Mutational analysis of a minibinder against a methionine sulfoxide reductase

The target was peptide-methionine (S)-S-oxide reductase from Bacteroidota, possibly a single domain of it: MKKIGFGGGCHWCTEAIFQALHGVELVEQGWISSVSPYDTFSEAVIVHFTKDINLEVLIEVHLLTHSSASAHSMRDKYRSAVYYFDDNDKAVIESVIGKLALENDTSYITQVLPFVDFRLNSENYLNYYKKDKHKPFCLTNINPKLTAIRKKFGQQVRTDF

The starting design was a 63-residue minibinder: QLSVDDRIEIAFKVFFQKAHEHPEHAERILELFEKLAEKLASQEGDPDDIIDAATEELKRIIQ

In silico complex, binder last:
Amino acid sequence: MKKIGFGGGCHWCTEAIFQALHGVELVEQGWISSVSPYDTFSEAVIVHFTKDINLEVLIEVHLLTHSSASAHSMRDKYRSAVYYFDDNDKAVIESVIGKLALENDTSYITQVLPFVDFRLNSENYLNYYKKDKHKPFCLTNINPKLTAIRKKFGQQVRTDF
Amino acid sequence: QLSVDDRIEIAFKVFFQKAHEHPEHAERILELFEKLAEKLASQEGDPDDIIDAATEELKRIIQ
């Protein structure tokens, strides 16, 4: 079982999107810190995944489902990032982002940062989509993203989600 | 170069952050979060005006 962190989208969108993927066994919703100057905690999830899903697919899903190409001043606080737990993954993640940038003719602002620390959100924030799929935020902000990843990734997305 | 979609994403992240910073007000802030989502979904009115109004209400909750 491997781990990777993703920041940049809203907790509830990001949690639901990764929970919907075959090969993802656990999504921990919270806050991640990295090394200086990124040692502040920023909104993120930790994704636990098996060999049934490729790291490249996880990265592409993340880039597709948040404002990954928008540079703005709020990025200092609300950074877009992929957090690696294994130093060997850094170059792989950078290569995947570079490949996707060329394919999509896009300049991603998403950073590749080492994982340092994590704070889990309290229970009342967790599993938001699973608890009530019919809330306005789910219908307007989560469902369109789920539709987009179903269209692109087909059977990698759970049919019962 | 902030698009409307970027400003909407930022707004929800600000509300989520404020709920965590003010746990005593979290329920009220998250209720306002849901109202913001509902108003933006209606597509009635300027999204920036809707965000600004919700942000002013958020400020009143946390002061």
């Amino acid at each position: 079982m491997k781990k990777i962190g993703f920041g940049g989208g809203c907790h509830w969108c990001t949690e639901a999107i990764f929970q919907a993927l075959h090969g993802v066994e656990l999504v921990e919703q919270g806050w991640i810190s990295s090394v200086s100057p990124y040692d502040t905690f920023s909104e993120a999830v930790i994704v636990h995944f098996t060999k049934d899903i490729n790291l490249e697919v996880l990265i592409e899903v993340h880039l597709l489902t948040h404002s990954s190409a928008s540079a703005h001043s709020m990025r200092d606080k609300y950074r877009s990032a992929v957090y690696y737990f294994d130093d060997n993954d850094k170059a792989v993640i950078e290569s995947v982002i570079g490949k996707l940038a060329l394919e999509n003719d896009t300049s991603y602002i998403t950073q590749v940062l080492p994982f340092v620390d994590f704070r889990l959100n309290s229970e009342n924030y967790l599993n938001y989509y699973k608890k009530d799929k019919h809330k306005p935020f789910c219908l307007t902000n989560i469902n369109p993203k789920l539709t987009a990843i179903r269209k692109k990734f087909g059977q990698q997305v759970r049919t019962d989600f | 170069q902030l698009s409307v979609d970027d400003r909407i994403e930022i707004a929800f992240k600000v509300f989520f952050q404020k709920a965590h910073e003010h746990p005593e007000h979290a329920e009220r802030i998250l209720e306002l979060f849901e109202k913001l989502a509902e108003k933006l979904a209606s597509q009635e009115g300027d999204p920036d005006d809707i965000i600004d109004a919700a942000t002013e209400e958020l400020k009143r909750i946390i002061q």

Binder helix 1 ran from the target loop bearing S67, S70 and H72, past target Y78 and E43, to the target's aromatic W12, W31 and Y125. Helix 2 covered target Y128, P136, F137 and T140. Every structure and binding outcome described here was computed, not measured. Each step began from the best design so far, and its mutations were carried forward only where stated.

The first step, E38D, left the ranking essentially unchanged. Binder E38 had rested against target P136, which the shorter aspartate hardly reached, suggesting that this contact mattered little.

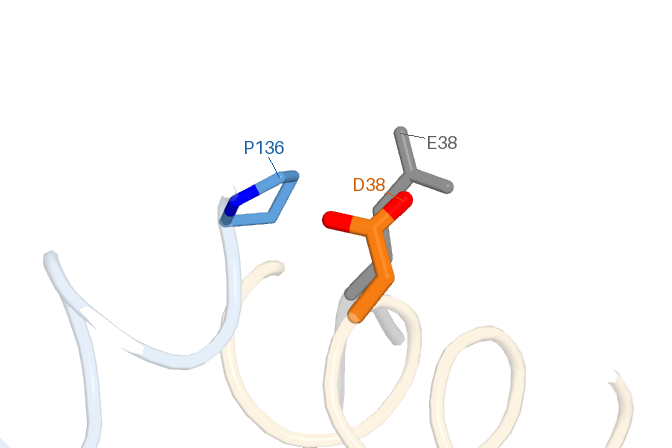
E38D beside target P136, with the old side chain gray, the new one orange and target residues blue. These views use one predicted model apiece and draw its polar contacts as dashes; the text follows the consensus of the predictions, so the two can differ.

A19I with A26P ranked lower. Isoleucine made fuller contact with target Y125, while proline, like the alanine before it, only grazed that ring. Binder H20 lost its hydrogen bond to target N121, a possible cost attributable to neither mutation alone.

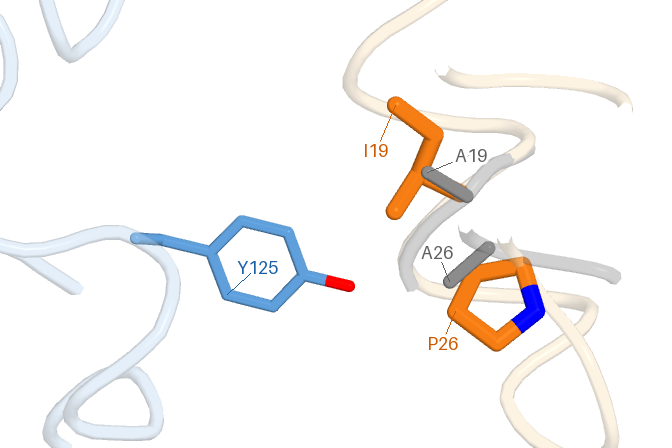
A19I and A26P near target Y125.

K13Q with F16I raised predicted affinity, and both were kept. Glutamine stayed against target Y78 but gave up lysine's salt bridge to target E43 and hydrogen bond to the target G9 backbone. Isoleucine touched target C10 and W12, where phenylalanine had touched H11, W12 and Y125. Smaller, neutral side chains may have fitted better, although the contacts did not clearly explain the gain.

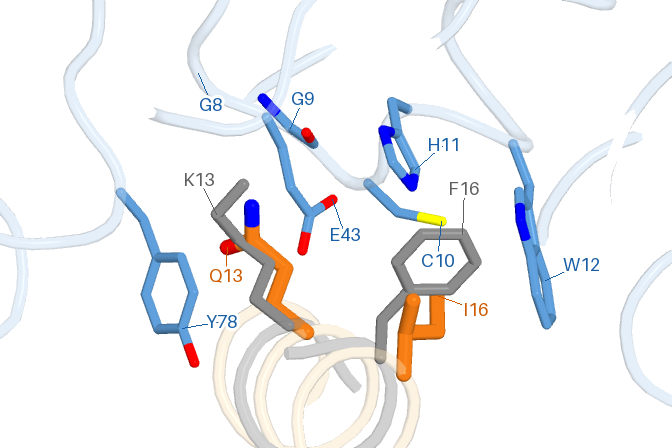
K13Q and F16I among target G9, C10, W12, E43 and Y78.

I16L, H20Q and D52N together ranked higher and were carried forward. Leucine retained target W12 and exchanged C10 for Y125, perhaps because branching farther from the backbone suited these rings. Glutamine preserved histidine's contacts with target W31, Y125 and N121, and binder position 52, on helix 3, had no consistent target contact. Their separate contributions were unresolved.

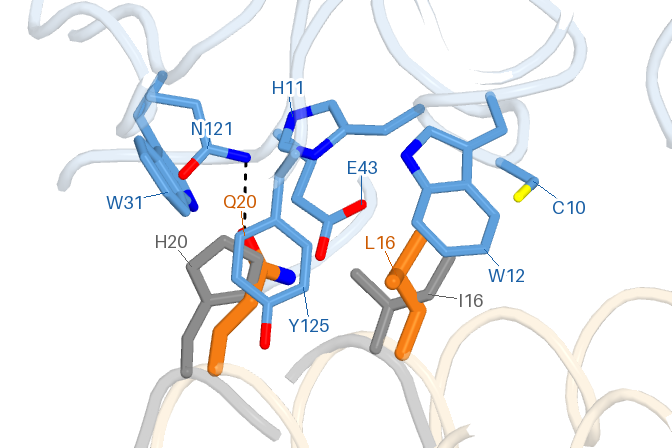
H20Q and I16L with target W12, W31, N121 and Y125.

The combination of I10L, L30I and A37K was strongly disfavored by the calculation, which could not place the binder reliably. Binder I10 and L30 had touched target H72 and W12, respectively. Binder A37 had sat against target P136 and F137, where a long, charged lysine might not fit, but that cause was not isolated.

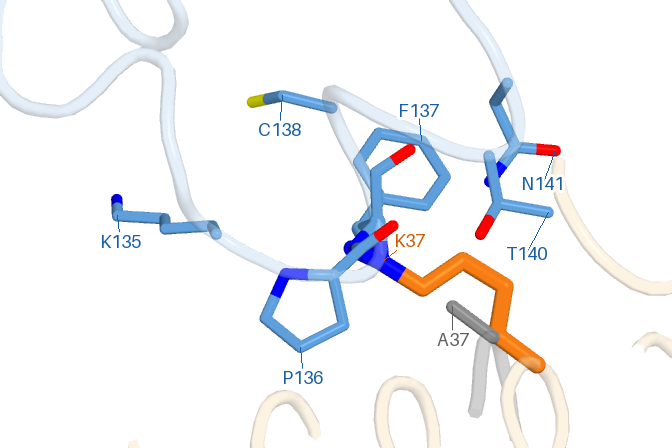
A37K near target P136, F137 and T140.

With E21D and E34P, predicted affinity fell sharply, and no dependable binding arrangement emerged. Binder E21 had only brushed target K77, whereas binder E34 had hydrogen-bonded to target Y128 and the F137 backbone. Proline cannot replace those bonds and tends to break helices, making it the likelier cause.

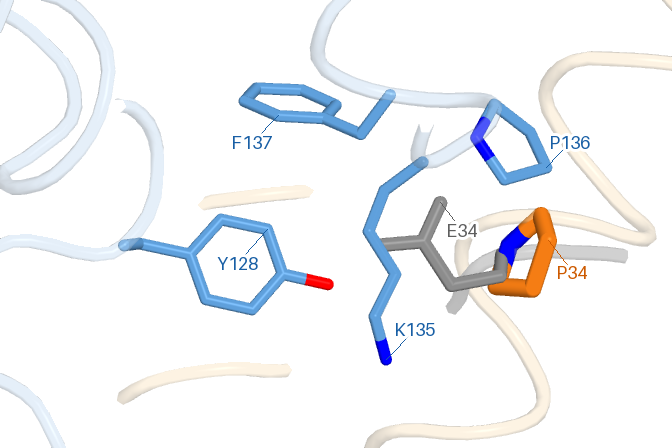
E34P, overlaid on the earlier design's pose, with target Y128, K135, P136 and F137.

D6T with I10Q was predicted to be harmful. Aspartate had hydrogen-bonded to target S67 and S70, but threonine bonded only to S67. Glutamine added a hydrogen bond to target H72 and contact with M74. These gains apparently did not offset the losses, which included binder F12's contacts with target F137 and N141.

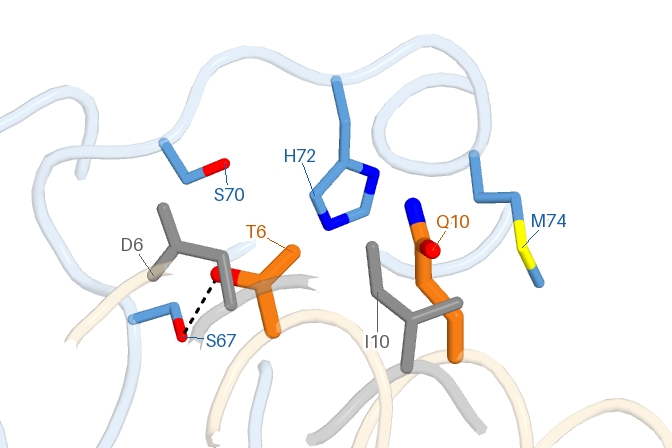
D6T and I10Q with target S67, S70, H72 and M74.

L30R with A41G was predicted to be harmless but brought no advantage. Arginine maintained leucine's contact with target W12 and added a hydrogen bond to the target N124 backbone, while glycine largely lost alanine's contact with target T140. The effects may have been small or may have cancelled.

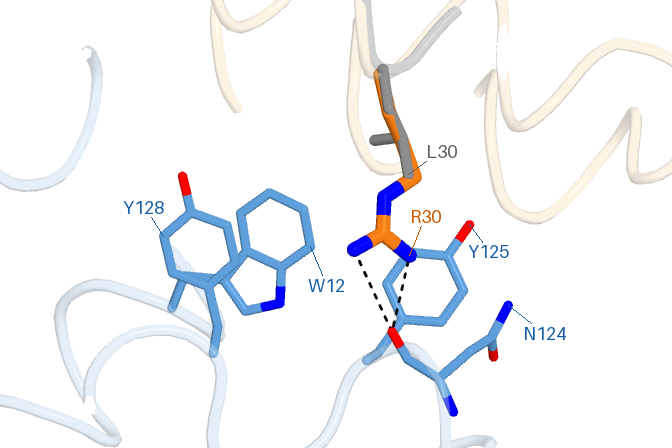
L30R beside target W12, N124, Y125 and Y128.

Q13M with Q20E lowered predicted affinity. In the best design so far, binder Q13 hydrogen-bonded to the backbone of target G8 and G9; methionine lost those bonds while reaching target H72 and M74. Glutamate lost the hydrogen bond to target N121 and brought a negative charge near target E43. Either the missing bonds or the repulsion could have been responsible.

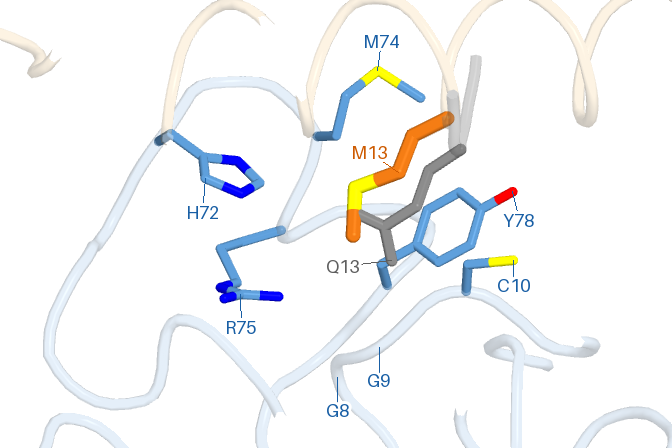
Q13M among target G8, G9, H72, M74 and Y78.

E9D ranked far lower. Glutamate had lain against target H66 and hydrogen-bonded to both the side chain and backbone of target S67. Aspartate touched target G9 instead, and the binder shifted. Since the charge was unchanged, the position appeared to depend on glutamate's reach.

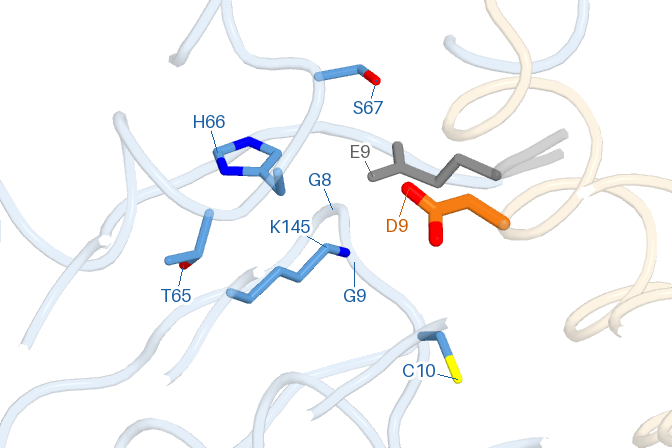
E9D with target G9, H66, S67 and K145.

A41R caused a large fall in predicted affinity. Alanine's contact with target T140 gave way to a hydrogen bond from arginine to target N141. Meanwhile, binder F12 lost target F137 and N141, and binder Q13 lost its bond to target G8. The added bulk probably disturbed the surrounding fit.

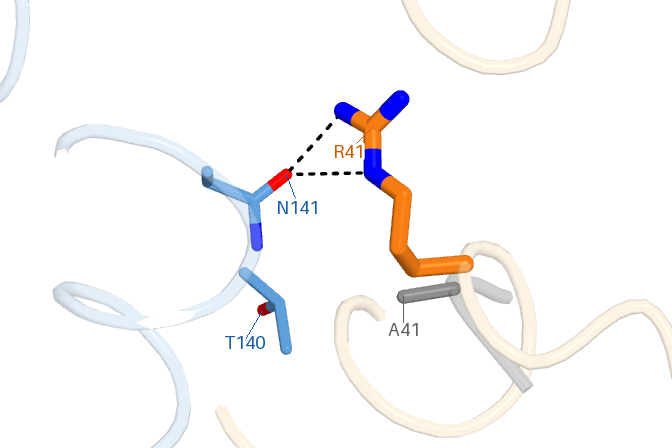
A41R near target T140 and N141, with the old binder overlaid on the new pose.

D6E was disfavored by the calculation. Glutamate retained the hydrogen bond to target S70 but not that to S67, and binder F12 again left target F137 and N141. Aspartate seemed to have the length needed to bridge the serines.

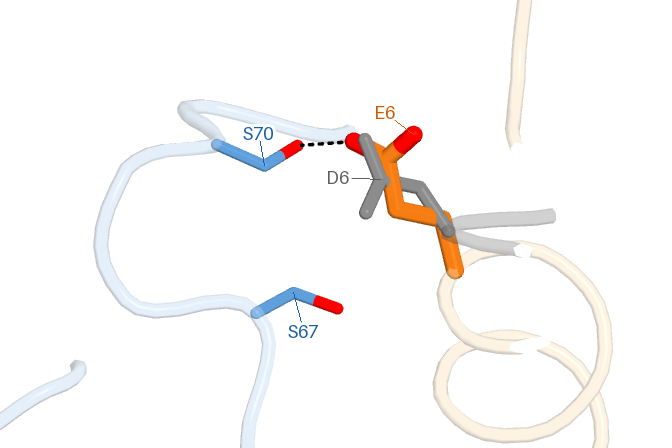
D6E beside target S67 and S70.

F12V was predicted to be very harmful. Valine still touched target F137 but no longer reached N141, and binder L16 lost contact with target Y125. A small hydrophobic group presumably could not fill the space occupied by the ring.

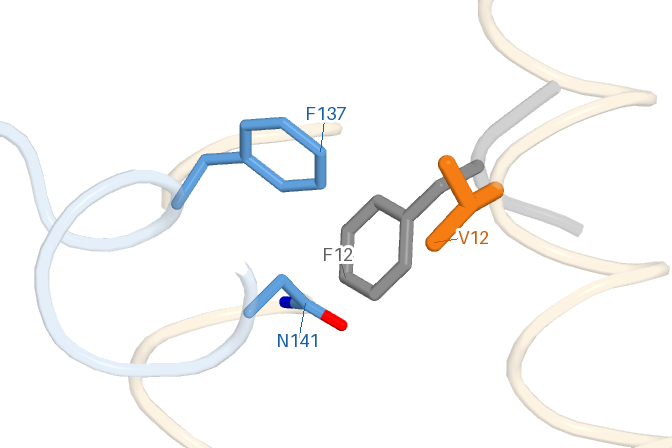
F12V with target F137 and N141.

After F33M, predicted affinity dropped steeply. Phenylalanine had contacted both target W12 and F137, whereas methionine retained only F137. Binder Q13 also lost its bonds to the target G8 and G9 backbone, suggesting that this ring on helix 2 helped to seat helix 1.

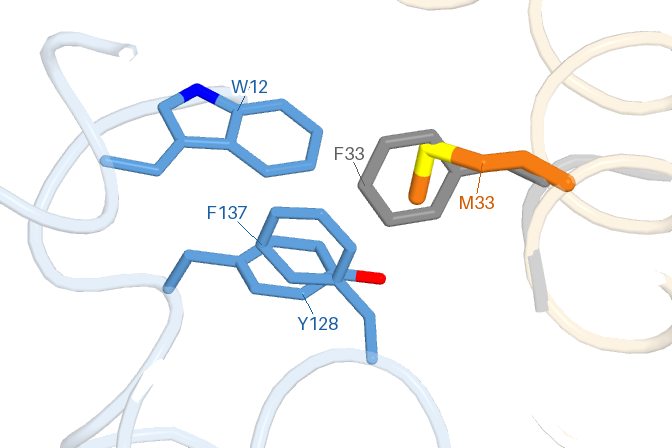
F33M among target W12, Y128 and F137.

Q13D with F33H ranked far lower, and the complex could not be modelled with confidence. Aspartate lacks the amide with which binder Q13 had bonded to the target backbone, and histidine is smaller and more polar than the ring that had met target W12 and F137. Either change could have undermined the interface.

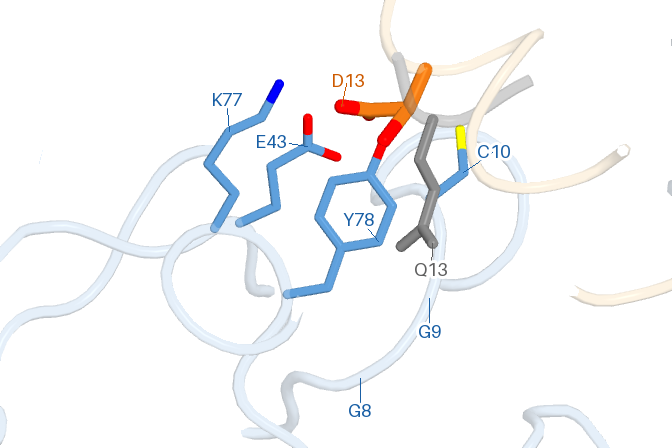
Q13D near target G8, G9, E43 and Y78.

L16E with E38H was strongly disfavored by the calculation. Histidine preserved the contact with target P136. Glutamate formed hydrogen bonds to target H11 and Y78, but lost leucine's contact with Y125 and approached the like-charged target E43. Placing an acid in this aromatic, already acidic site was the more plausible cause.

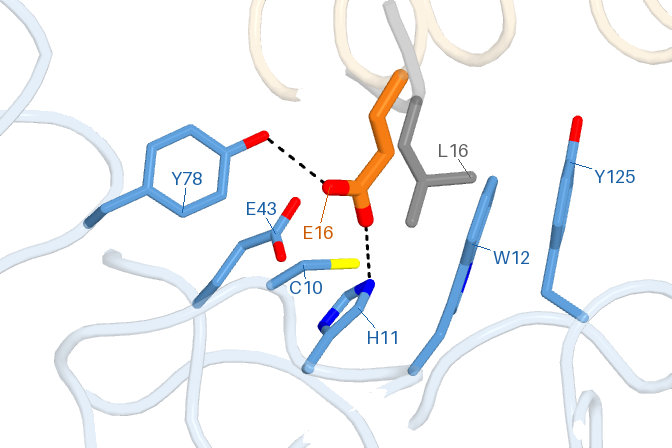
L16E among target H11, W12, E43, Y78 and Y125.

I10L alone was predicted to be helpful and was kept. Isoleucine had contacted target H72, while leucine also reached M74 and Y78, probably filling this patch more completely. Binder E9 gained a salt bridge to target K145. The earlier poor result with I10L therefore likely arose from L30I, A37K or the combination.

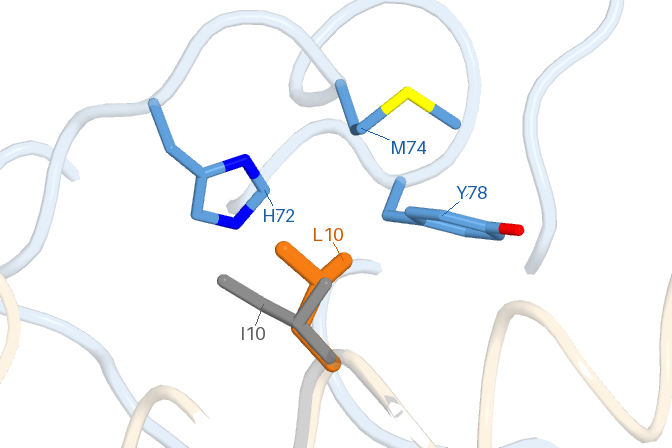
I10L with target H72, M74 and Y78.

L10F, F12Y and L16Q together ranked much lower. Phenylalanine exchanged target Y78 for R75. Tyrosine left target F137 and N141 to hydrogen-bond with target H11 and W12, and glutamine touched target W31 in place of W12 and Y125. The new polar bonds apparently did not compensate for the rearranged hydrophobic packing, though no single mutation could be blamed.

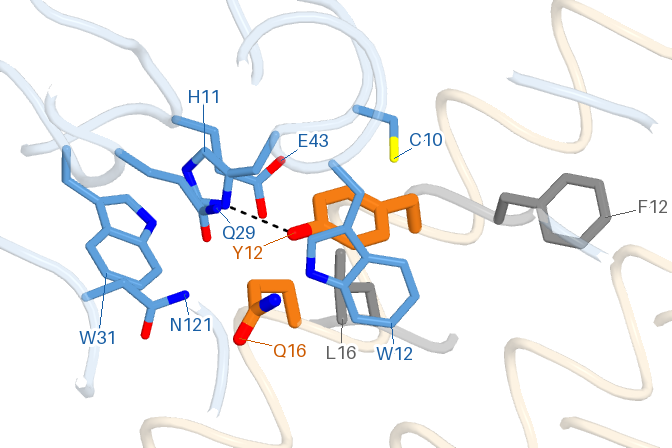
F12Y and L16Q with target H11, W12, W31 and E43.

The best design overall carried I10L, K13Q, F16L, H20Q and D52N, ranked far above the start, and had a confidently predicted interface: QLSVDDRIELAFQVFLQKAQEHPEHAERILELFEKLAEKLASQEGDPDDIINAATEELKRIIQ

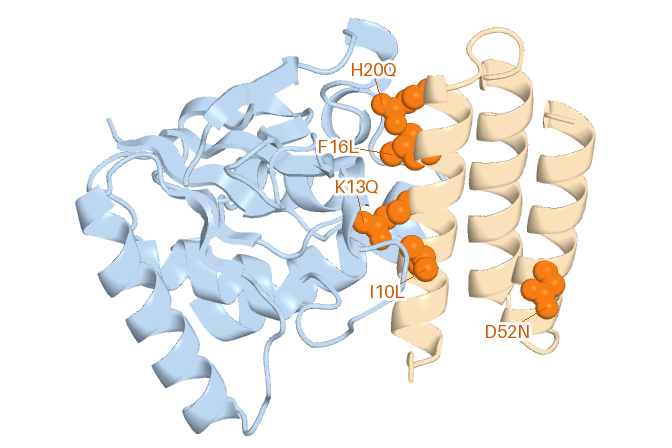
The final complex, with the target pale blue, the binder pale orange and side chains that differ from the start as orange spheres.

The predictions favored a hydrophobic center on the binder: phenylalanine at 12 and 33 against target F137, leucine at 16 against target W12 and Y125, and leucine at 10 against target H72, M74 and Y78. Beside it they favored acids of specific length, with aspartate at 6 bridging target S67 and S70 and glutamate at 9 reaching target S67 and K145. Neutral glutamines at binder positions 13 and 20 bonded to the target G8–G9 backbone and N121, and binder E34 to target Y128, although these choices, like leucine at 16, were tested only in combinations.

Small residues appeared to suit binder positions 37 and 41, while 30 and 38 tolerated some change. The calculations argued against shrinking the central aromatic residues, altering the length of the acids at 6 and 9, or placing arginine at 41. Less directly, they disfavored lysine at 37, proline at 34 and negative charge near target E43.